The nanobody in this run covers a mostly helical patch on a DinB-like domain-containing protein from Acidobacteriota. Polar and charged side chains line a helix there, with a valine among them, and the helix runs into a loop carrying an arginine and exposed leucines. Every structure and outcome described here is computed, and none has been checked by experiment.

Target sequence: MSEIEFVVDQLKCAFDGGAWHGPALMEILDGVDAKTAAARPISGAHSIWELVLHVTAWEQAIRTRTVERRALQLSDEQNFPRATDVSEGAWRQALETLRQGHEKLIATVSGLIESQLGEQVPGKPYDIRFMLMGAAQHAAYHGGQIALLKKKSNESPGKTHRLSADCLLLRYS

Starting nanobody: EVQLVESGGGVVQPGGSLRLSCVASRIIVSKTIMAWYRQTPGNQRDWLATILESGFTDYADSVKGRFTVSRDNAKNTVYLQMNSLRPEDTALYYCRDSLRDYWGQGTLVTVSS

Modelled complex:
């Protein structure tokens, strides 16, 4: 297995399934409807919908960094986009955009030459390999948050759960 | 095989505007990452603007607010609208398919009083 194949496998496992740790991001999102996705059951935490848009934005940004090898930083609005249309149709489109963006990232990474993995990401203290493995970790990290938000939406009121309001790894990346 | 053909360059006074075109063949501009770069003699090509398949755009700080990238999928063409041009914008302008690393031959823009 080449290093490219290994990175691709890790990205797929975290996103689609077969991950060592448990359910992948898309498995966790299964059965989430627009009402659940838009809800904010924990004060100060992002909704499931905001986390989906966030993962989508970062997979696109990571893909662009990989092919253009330039400094790229998302603005606050790009980092956590707002969902203005909260219909079921808009939710299904957000999920489709996430899935398509991931497939494009996989296709891009699959076409890399192994020496490119060691190239430094401009403006960052890490190489492309570190960033791409971070994308797999990022999917798992936010998958965990989404799983807890789903569970909170179904629980009795009154319990406080601590969830990260921001993804600090990508904020400092 | 793949051809990216830039046009629309020319001589313009400071403060003027130009629109560059990049007509693509053998690729579909809406299904790849298209970008604009520019180059002055003796220097590396500088990234200016990118348009993703989704239509998201991103710009270098030096051109943000003055340049706009767009595309017309029916004409398989990417545009760079350049406003408020300055003498330092004088360069050879290239379009690129960033995924496949295909480049056009460039179109010259001269900003001179």
């Amino acid at each position: 297995m080449s290093e490219i194949e290994f990175v691709v496998d890790q990205l797929k496992c975290a996103f689609d399934g077969g991950a060592w740790h448990g359910p992948a991001l898309m498995e966790i999102l299964d059965g989430v409807d627009a009402k659940t996705a838009a809800a904010r059951p924990i004060s100060g935490a992002h909704s499931i919908w905001e986390l989906v848009l966030h993962v989508t934005a970062w997979e696109q940004a990571i893909r662009t960094r990989t092919v253009e090898r330039r400094a790229l930083q998302l603005s606050d609005e790009q980092n956590f986009p707002r969902a203005t249309d909260v219909s079921e149709g808009a939710w299904r489109q957000a999920l489709e955009t996430l899935r398509q963006g991931h497939e494009k990232l996989i296709a891009t990474v699959s076409g890399l030459i192994e020496s490119q993995l060691g190239e430094q990401v401009p403006g960052k203290p890490y190489d492309i390999r570190f960033m791409l493995m971070g994308a797999a970790q990022h999917a798992a990290y936010h998958g965990g948050q989404i799983a807890l938000l789903k569970k909170k939406s179904n629980e009795s009121p009154g319990k406080t759960h601590r969830l990260s309001a921001d993804c600090l790894l990508l904020r400092y990346s | 095989e793949v051809q990216l053909v830039e046009s629309g360059g020319g001589v313009v006074q400071p403060g003027g505007s130009l629109r560059l075109s990049c007509v693509a063949s053998r690729i579909i501009v809406s299904k790849t990452i298209m970008a604009w770069y520019r180059q002055t003699p003796g220097n590396q090509r500088d990234w200016l603007a990118t348009i993703l398949e989704s239509g998201f755009t991103d710009y270098a700080d030096s051109v943000k607010g003055r340049f706009t990238v767009s595309r017309d999928n029916a004409k398989n063409t990417v545009y760079l609208q350049m406003n408020s041009l300055r003498p330092e914008d004088t360069a050879l302008y290239y379009c690129r398919d960033s995924l496949r690393d295909y480049w056009g031959q460039g179109t010259l823009v001269t900003v001179s009083s």

Numbering is sequential along each chain and follows no antibody scheme. In the starting model, the binder's CDR2 supplies most of the contacts. L52 and F56 lie against the target's Q60, E53 forms a salt bridge with its R63, and D58 forms another with its R70, which also rests on the binder's framework residue W47. T50 of CDR2 and S98 of CDR3 both hydrogen-bond to the target's E68, while L99 of CDR3 covers the target's R63 and V67. Each mutant carries one substitution in the binder, made in the best design so far and compared with it.

The first substitution is D to G at position 58, where the aspartate pairs with the target's R70. It is predicted to be damaging, and the starting design stays in place. The mutant cannot be positioned reliably on the target, so there are no new contacts to interpret. Glycine removes the arginine's charge partner and loosens the backbone, and either could account for the loss.

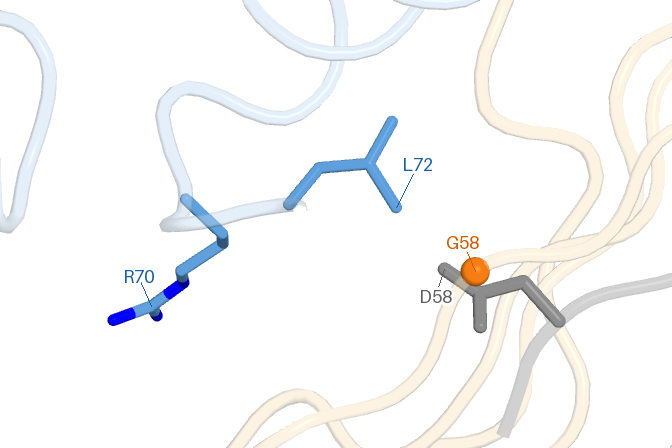
D to G at position 58 near the target's R70 and L72, with the old side chain gray, the new one orange and target residues blue, as in all the close-ups. The close-ups each come from a single predicted structure, whose polar contacts are dashed; the description keeps to bonds found in a majority of the models.

Next comes L to R at position 52, replacing the leucine that lies against the target's Q60. Predicted affinity is lower, and the binding mode becomes uncertain. Arginine is long and charged, and it may be hard to accommodate where CDR2 approaches the target helix.

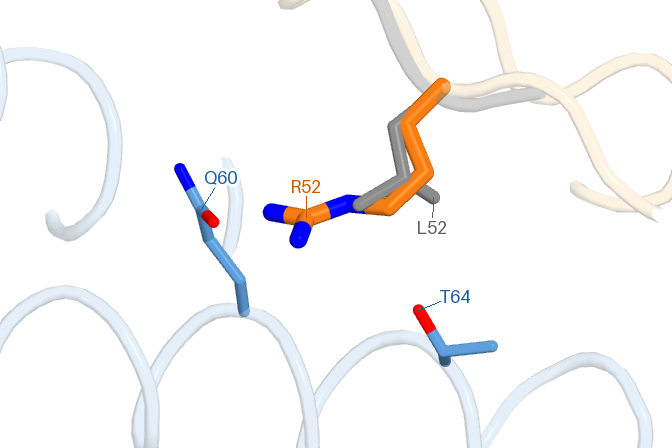
L to R at position 52, laid onto the earlier design's pose, with the target's Q60 and T64.

Another mutant changes the same neighbor of Q60, this time L to F at position 52. This too is predicted to be damaging, and no dependable complex emerges. Phenylalanine keeps the site hydrophobic, so charge cannot explain both results. The simpler inference is that the site has little room for anything larger than leucine.

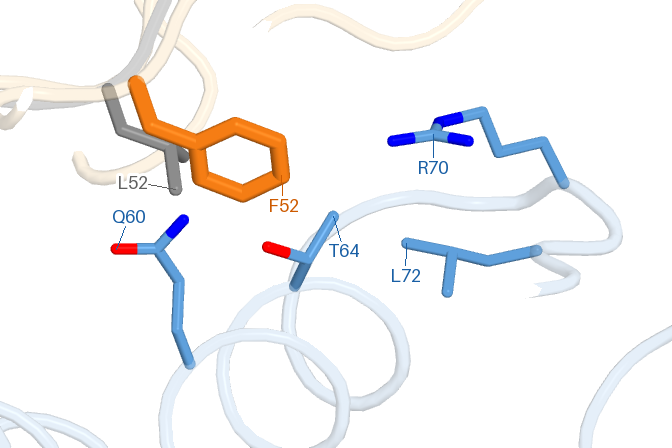
L to F at position 52, with the target's Q60, T64, R70 and L72.

In CDR3, L to F at position 99 alters the side chain covering the target's R63 and V67. The mutant has lower predicted affinity and is set aside. Its placement is too uncertain to give contacts, but a flat, rigid ring may fit against the valine less well than a branched aliphatic side chain does.

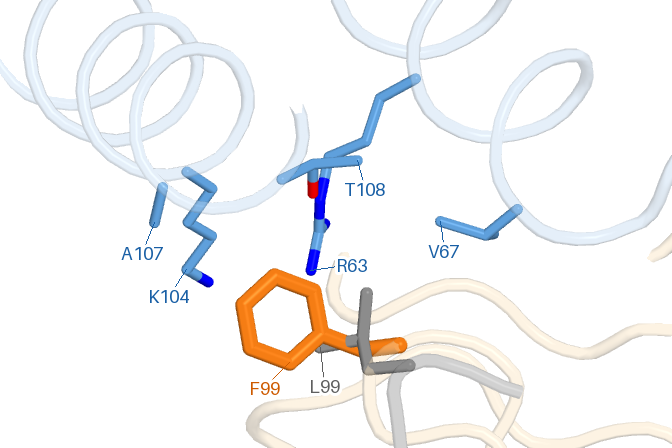
L to F at position 99, with the target's R63, V67, K104, A107 and T108.

K to T at position 31 changes a CDR1 lysine that makes no consistent contact with the target. The substitution is predicted to be advantageous, and the mutant becomes the best design so far. Threonine makes no consistent contact either, and the binder's L99 loses its contact with the target's R63. The contacts do not explain the gain, which might come from the shape of CDR1 or from removing a positive charge.

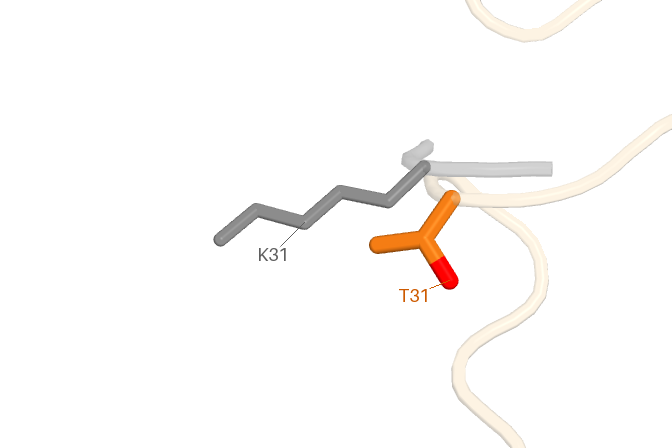
K to T at position 31, with no target residue close enough to draw.

With T31 in place, E to W at position 53 replaces the glutamate that forms a salt bridge with the target's R63. Predicted affinity is much lower, and the nanobody no longer settles into a credible pose. Tryptophan can stack on an arginine, but it cannot balance the charge, and its bulk probably adds to the difficulty.

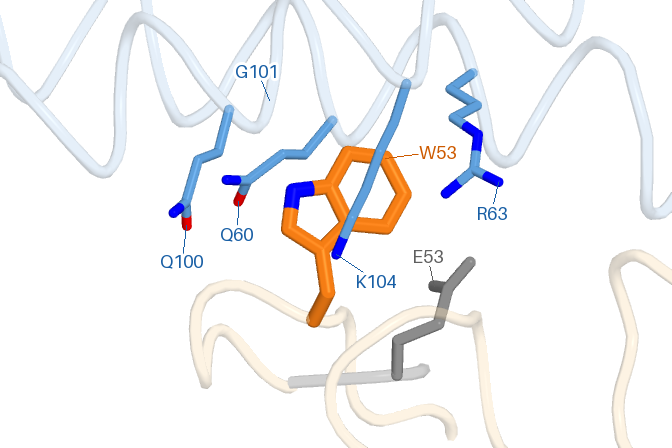
E to W at position 53, with the target's Q60, R63, Q100, G101 and K104.

F to L at position 56 changes a ring that, in the model of the best design so far, lies against the target's Q78. The change is predicted to be damaging. The mutant's orientation on the target is unresolved. Leucine is still hydrophobic, which suggests that the reach or flat face of phenylalanine matters here.

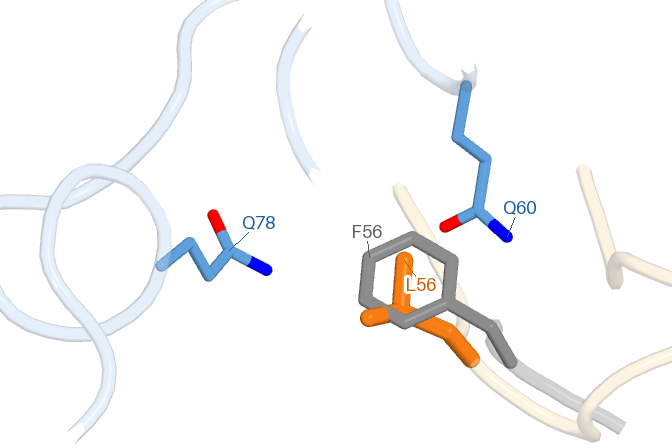
F to L at position 56, with the target's Q60 and Q78.

Back in CDR1, I to N at position 33 replaces an isoleucine that now rests against the target's R63. A large fall in predicted affinity follows, with no trustworthy model of the complex. Asparagine probably puts an amide where the interface needs a nonpolar surface, and burying an amide without hydrogen-bond partners is costly.

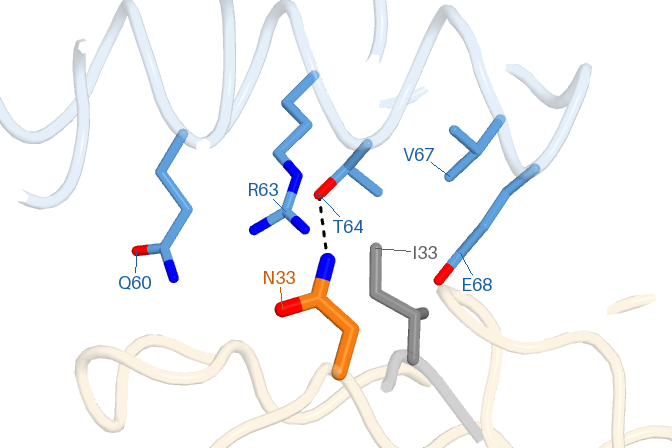
I to N at position 33, with the target's Q60, R63, T64, V67 and E68.

L to A at position 52 returns to the leucine beside the target's Q60. Predicted affinity is higher, and this mutant, carrying T31 and A52, takes over as the best design so far. Alanine still touches Q60, so the rest of the leucine is not needed for that contact. Together with the arginine and phenylalanine mutants, this suggests a tight site where a small side chain lets CDR2 sit more comfortably, although those two were tested before T31 was introduced.

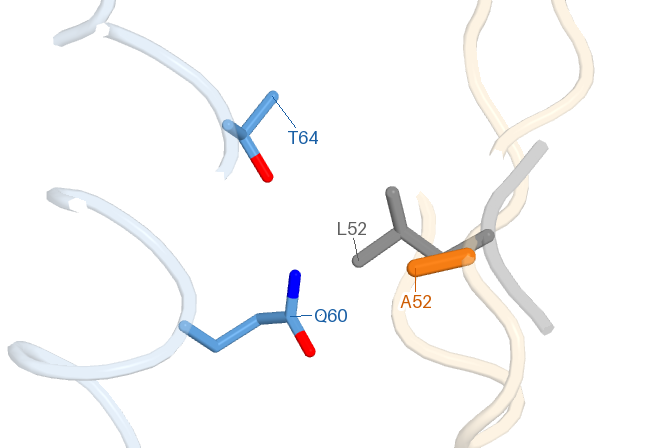
L to A at position 52, with the target's Q60 and T64.

T to A at position 50 removes a threonine that both touches the target's E68 and hydrogen-bonds to it. This is predicted to be severely damaging, and the pose becomes unreliable. A carboxylate that gives up water on binding needs donors in return, and alanine has no hydroxyl to offer. That is the likely cost, though some packing is lost as well.

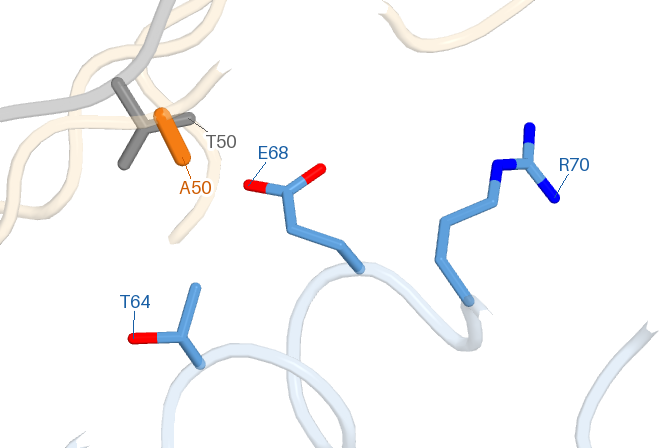
T to A at position 50, with the target's T64, E68 and R70.

T to K at position 31 restores the original lysine in place of a threonine with no lasting target contact. Predicted affinity drops sharply, so T31 stays. The mutant has no well-defined binding mode, and again no direct contact explains the effect. It differs from the starting design only by A52, so the benefit of that alanine may depend on having threonine at position 31.

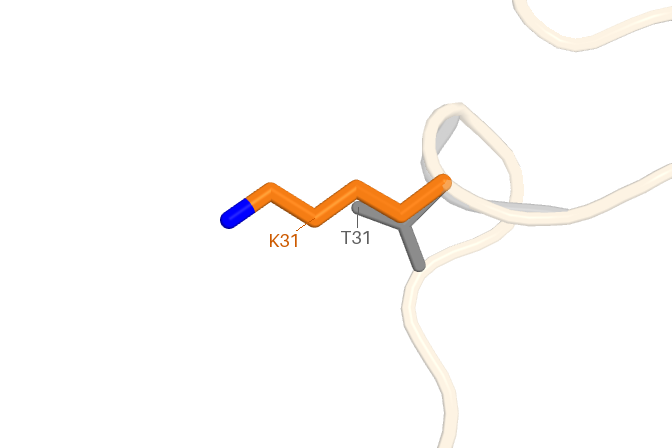
T to K at position 31, laid onto the earlier design's pose, with no target residue close enough to draw.

F to A at position 56 strips away a ring that now lies against the target's Q60 and L74. The substitution is predicted to be very damaging, and the model cannot place the mutant with any certainty. A methyl group is unlikely to span the gap between the target's helix and loop. The trimming that helps at position 52 evidently does not transfer to this nearby site.

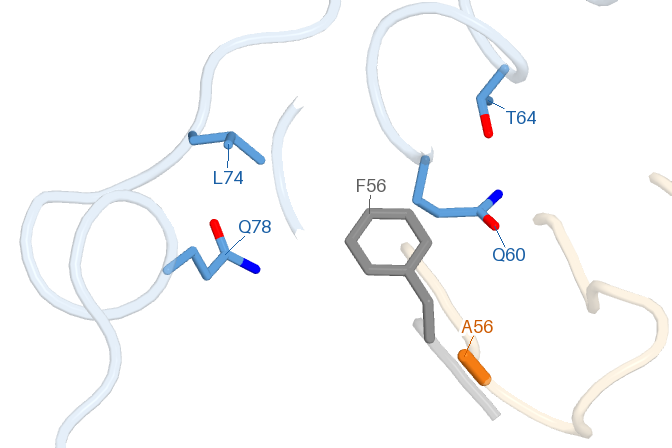
F to A at position 56, with the target's Q60, T64, L74 and Q78.

I to M at position 33 exchanges the isoleucine, which at this stage touches the target's V67, for an unbranched side chain. Predicted affinity is much higher, and M33 joins T31 and A52 in the best design so far. Methionine keeps the contact with V67 and extends to the target's T64 and E68. Its length and flexibility probably let it lie along the helix and cover surface that isoleucine cannot reach. The asparagine result fits the same preference for an extended, nonpolar side chain.

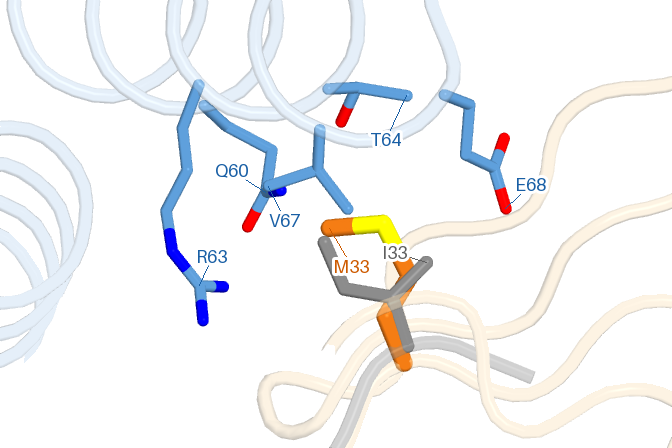
I to M at position 33, with the target's Q60, R63, T64, V67 and E68.

In this design the binder's S54 hydrogen-bonds to the target's Q60, and the next mutant is S to H at position 54. It is predicted to be damaging and is not carried forward. Histidine loses the bond and only grazes the target's Q100 and K104. The ring seems too large to take up the serine's geometry, and its glancing contacts apparently do not compensate.

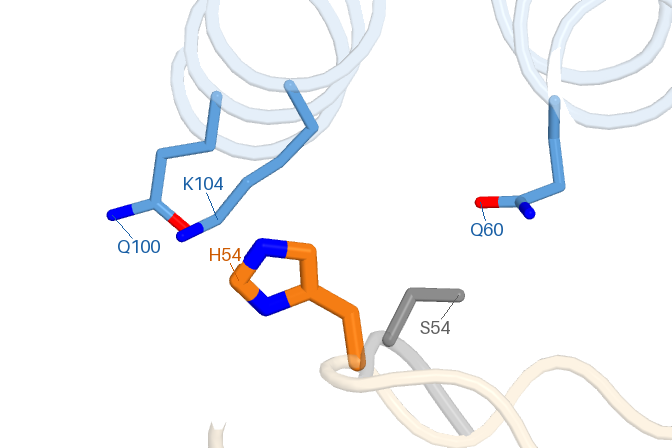
S to H at position 54, with the target's Q60, Q100 and K104.

F to T at position 56 replaces the phenylalanine, now nestled against the target's Q60, L72 and L74. The result is a much lower predicted affinity. Threonine makes no sustained contact, and the effects spread: the binder's M33 loses the target's E68, E53 loses K104, and S54 loses its hydrogen bond to Q60, while L99 regains R63. Since leucine and alanine also fall short here, the ring probably both covers the target's loop leucines and helps set the angle of the whole nanobody.

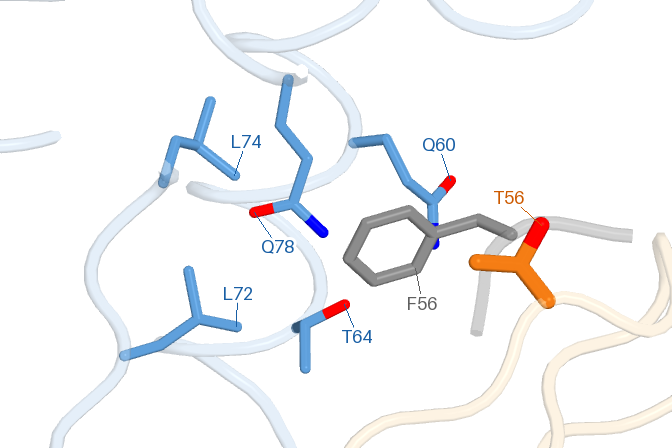
F to T at position 56, with the target's Q60, T64, L72, L74 and Q78.

L to N at position 99 puts a polar side chain in place of the leucine touching the target's V67. Predicted affinity is lower. Asparagine forms a hydrogen bond with the target's R63 but gives up the valine, and an exposed hydrogen bond, competing with water, is probably worth less than that hydrophobic contact. Phenylalanine is also unfavorable here, so shape seems to count along with hydrophobicity.

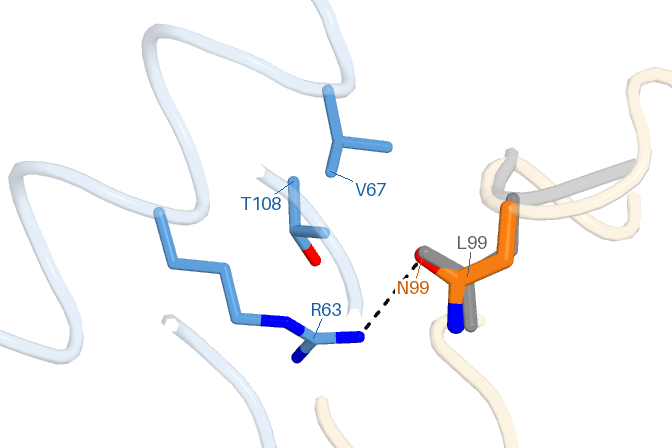
L to N at position 99, with the target's R63, V67 and T108.

E to Y at position 53 changes the glutamate that pairs with the target's R63 and now also lies against its K104. This is predicted to be highly damaging, leaving no convincing pose. As with tryptophan, a neutral aromatic ring appears to be a poor replacement for an acid between basic residues. Both replacements are bulky, so the lost charge cannot be separated from the added size.

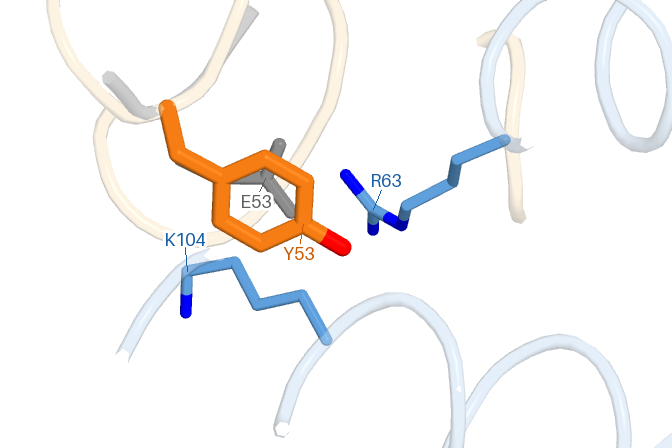
E to Y at position 53, laid onto the earlier design's pose, with the target's R63 and K104.

T to N at position 57 alters a threonine that only brushes the target's Q78. The substitution is predicted to be tolerated, with essentially no change, and T57 is retained. Asparagine brushes Q78 just as lightly, as one might expect for an exchange of small polar residues at the rim of the interface.

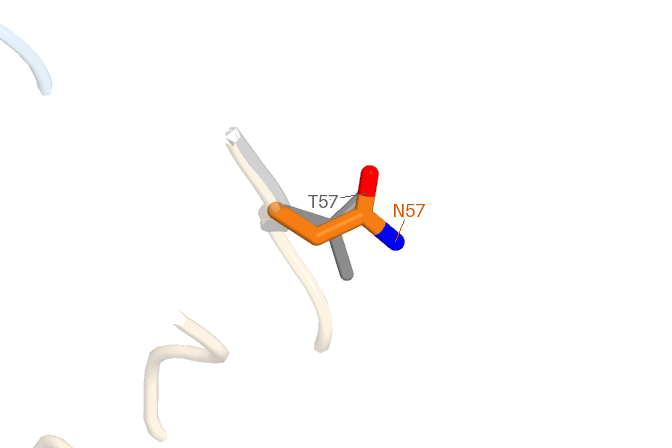
T to N at position 57, with no target residue close enough to draw.

The best design overall carries K to T at position 31, I to M at position 33 and L to A at position 52. Its predicted affinity is much higher than that of the starting nanobody, and its interface is modelled with confidence.

Final nanobody: EVQLVESGGGVVQPGGSLRLSCVASRIIVSTTMMAWYRQTPGNQRDWLATIAESGFTDYADSVKGRFTVSRDNAKNTVYLQMNSLRPEDTALYYCRDSLRDYWGQGTLVTVSS

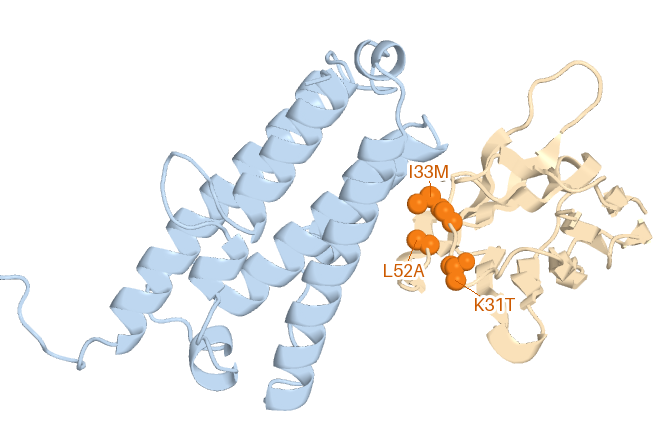
The whole final complex, with the target pale blue, the binder pale orange and the side chains that differ from the start shown as orange spheres.

For this target, the predictions favor a binder that combines well-fitted nonpolar side chains with specific partners for the charged residues. The nonpolar part is a long, flexible methionine at binder position 33 along the target's T64, V67 and E68, a leucine at 99 against V67, and a phenylalanine at 56 across Q60, L72 and L74. The polar part is an acid at 53 for the target's R63, an acid at 58 for its R70, and small hydroxyl residues at 50 for E68 and at 54 for Q60. The binder's W47 and S98 also contact the target's R70 and E68 respectively, but their importance is untested. Position 52 does best with a small side chain, at least alongside threonine at 31, which is preferred without making a steady contact itself.

The predictions argue against bulk at binder positions 52 and 54, aromatic rings at 53 and 99, asparagine at 33 or 99, and lysine at 31. They also disfavor shrinking the side chain at 56, or removing the hydroxyl at 50 or the acid at 58.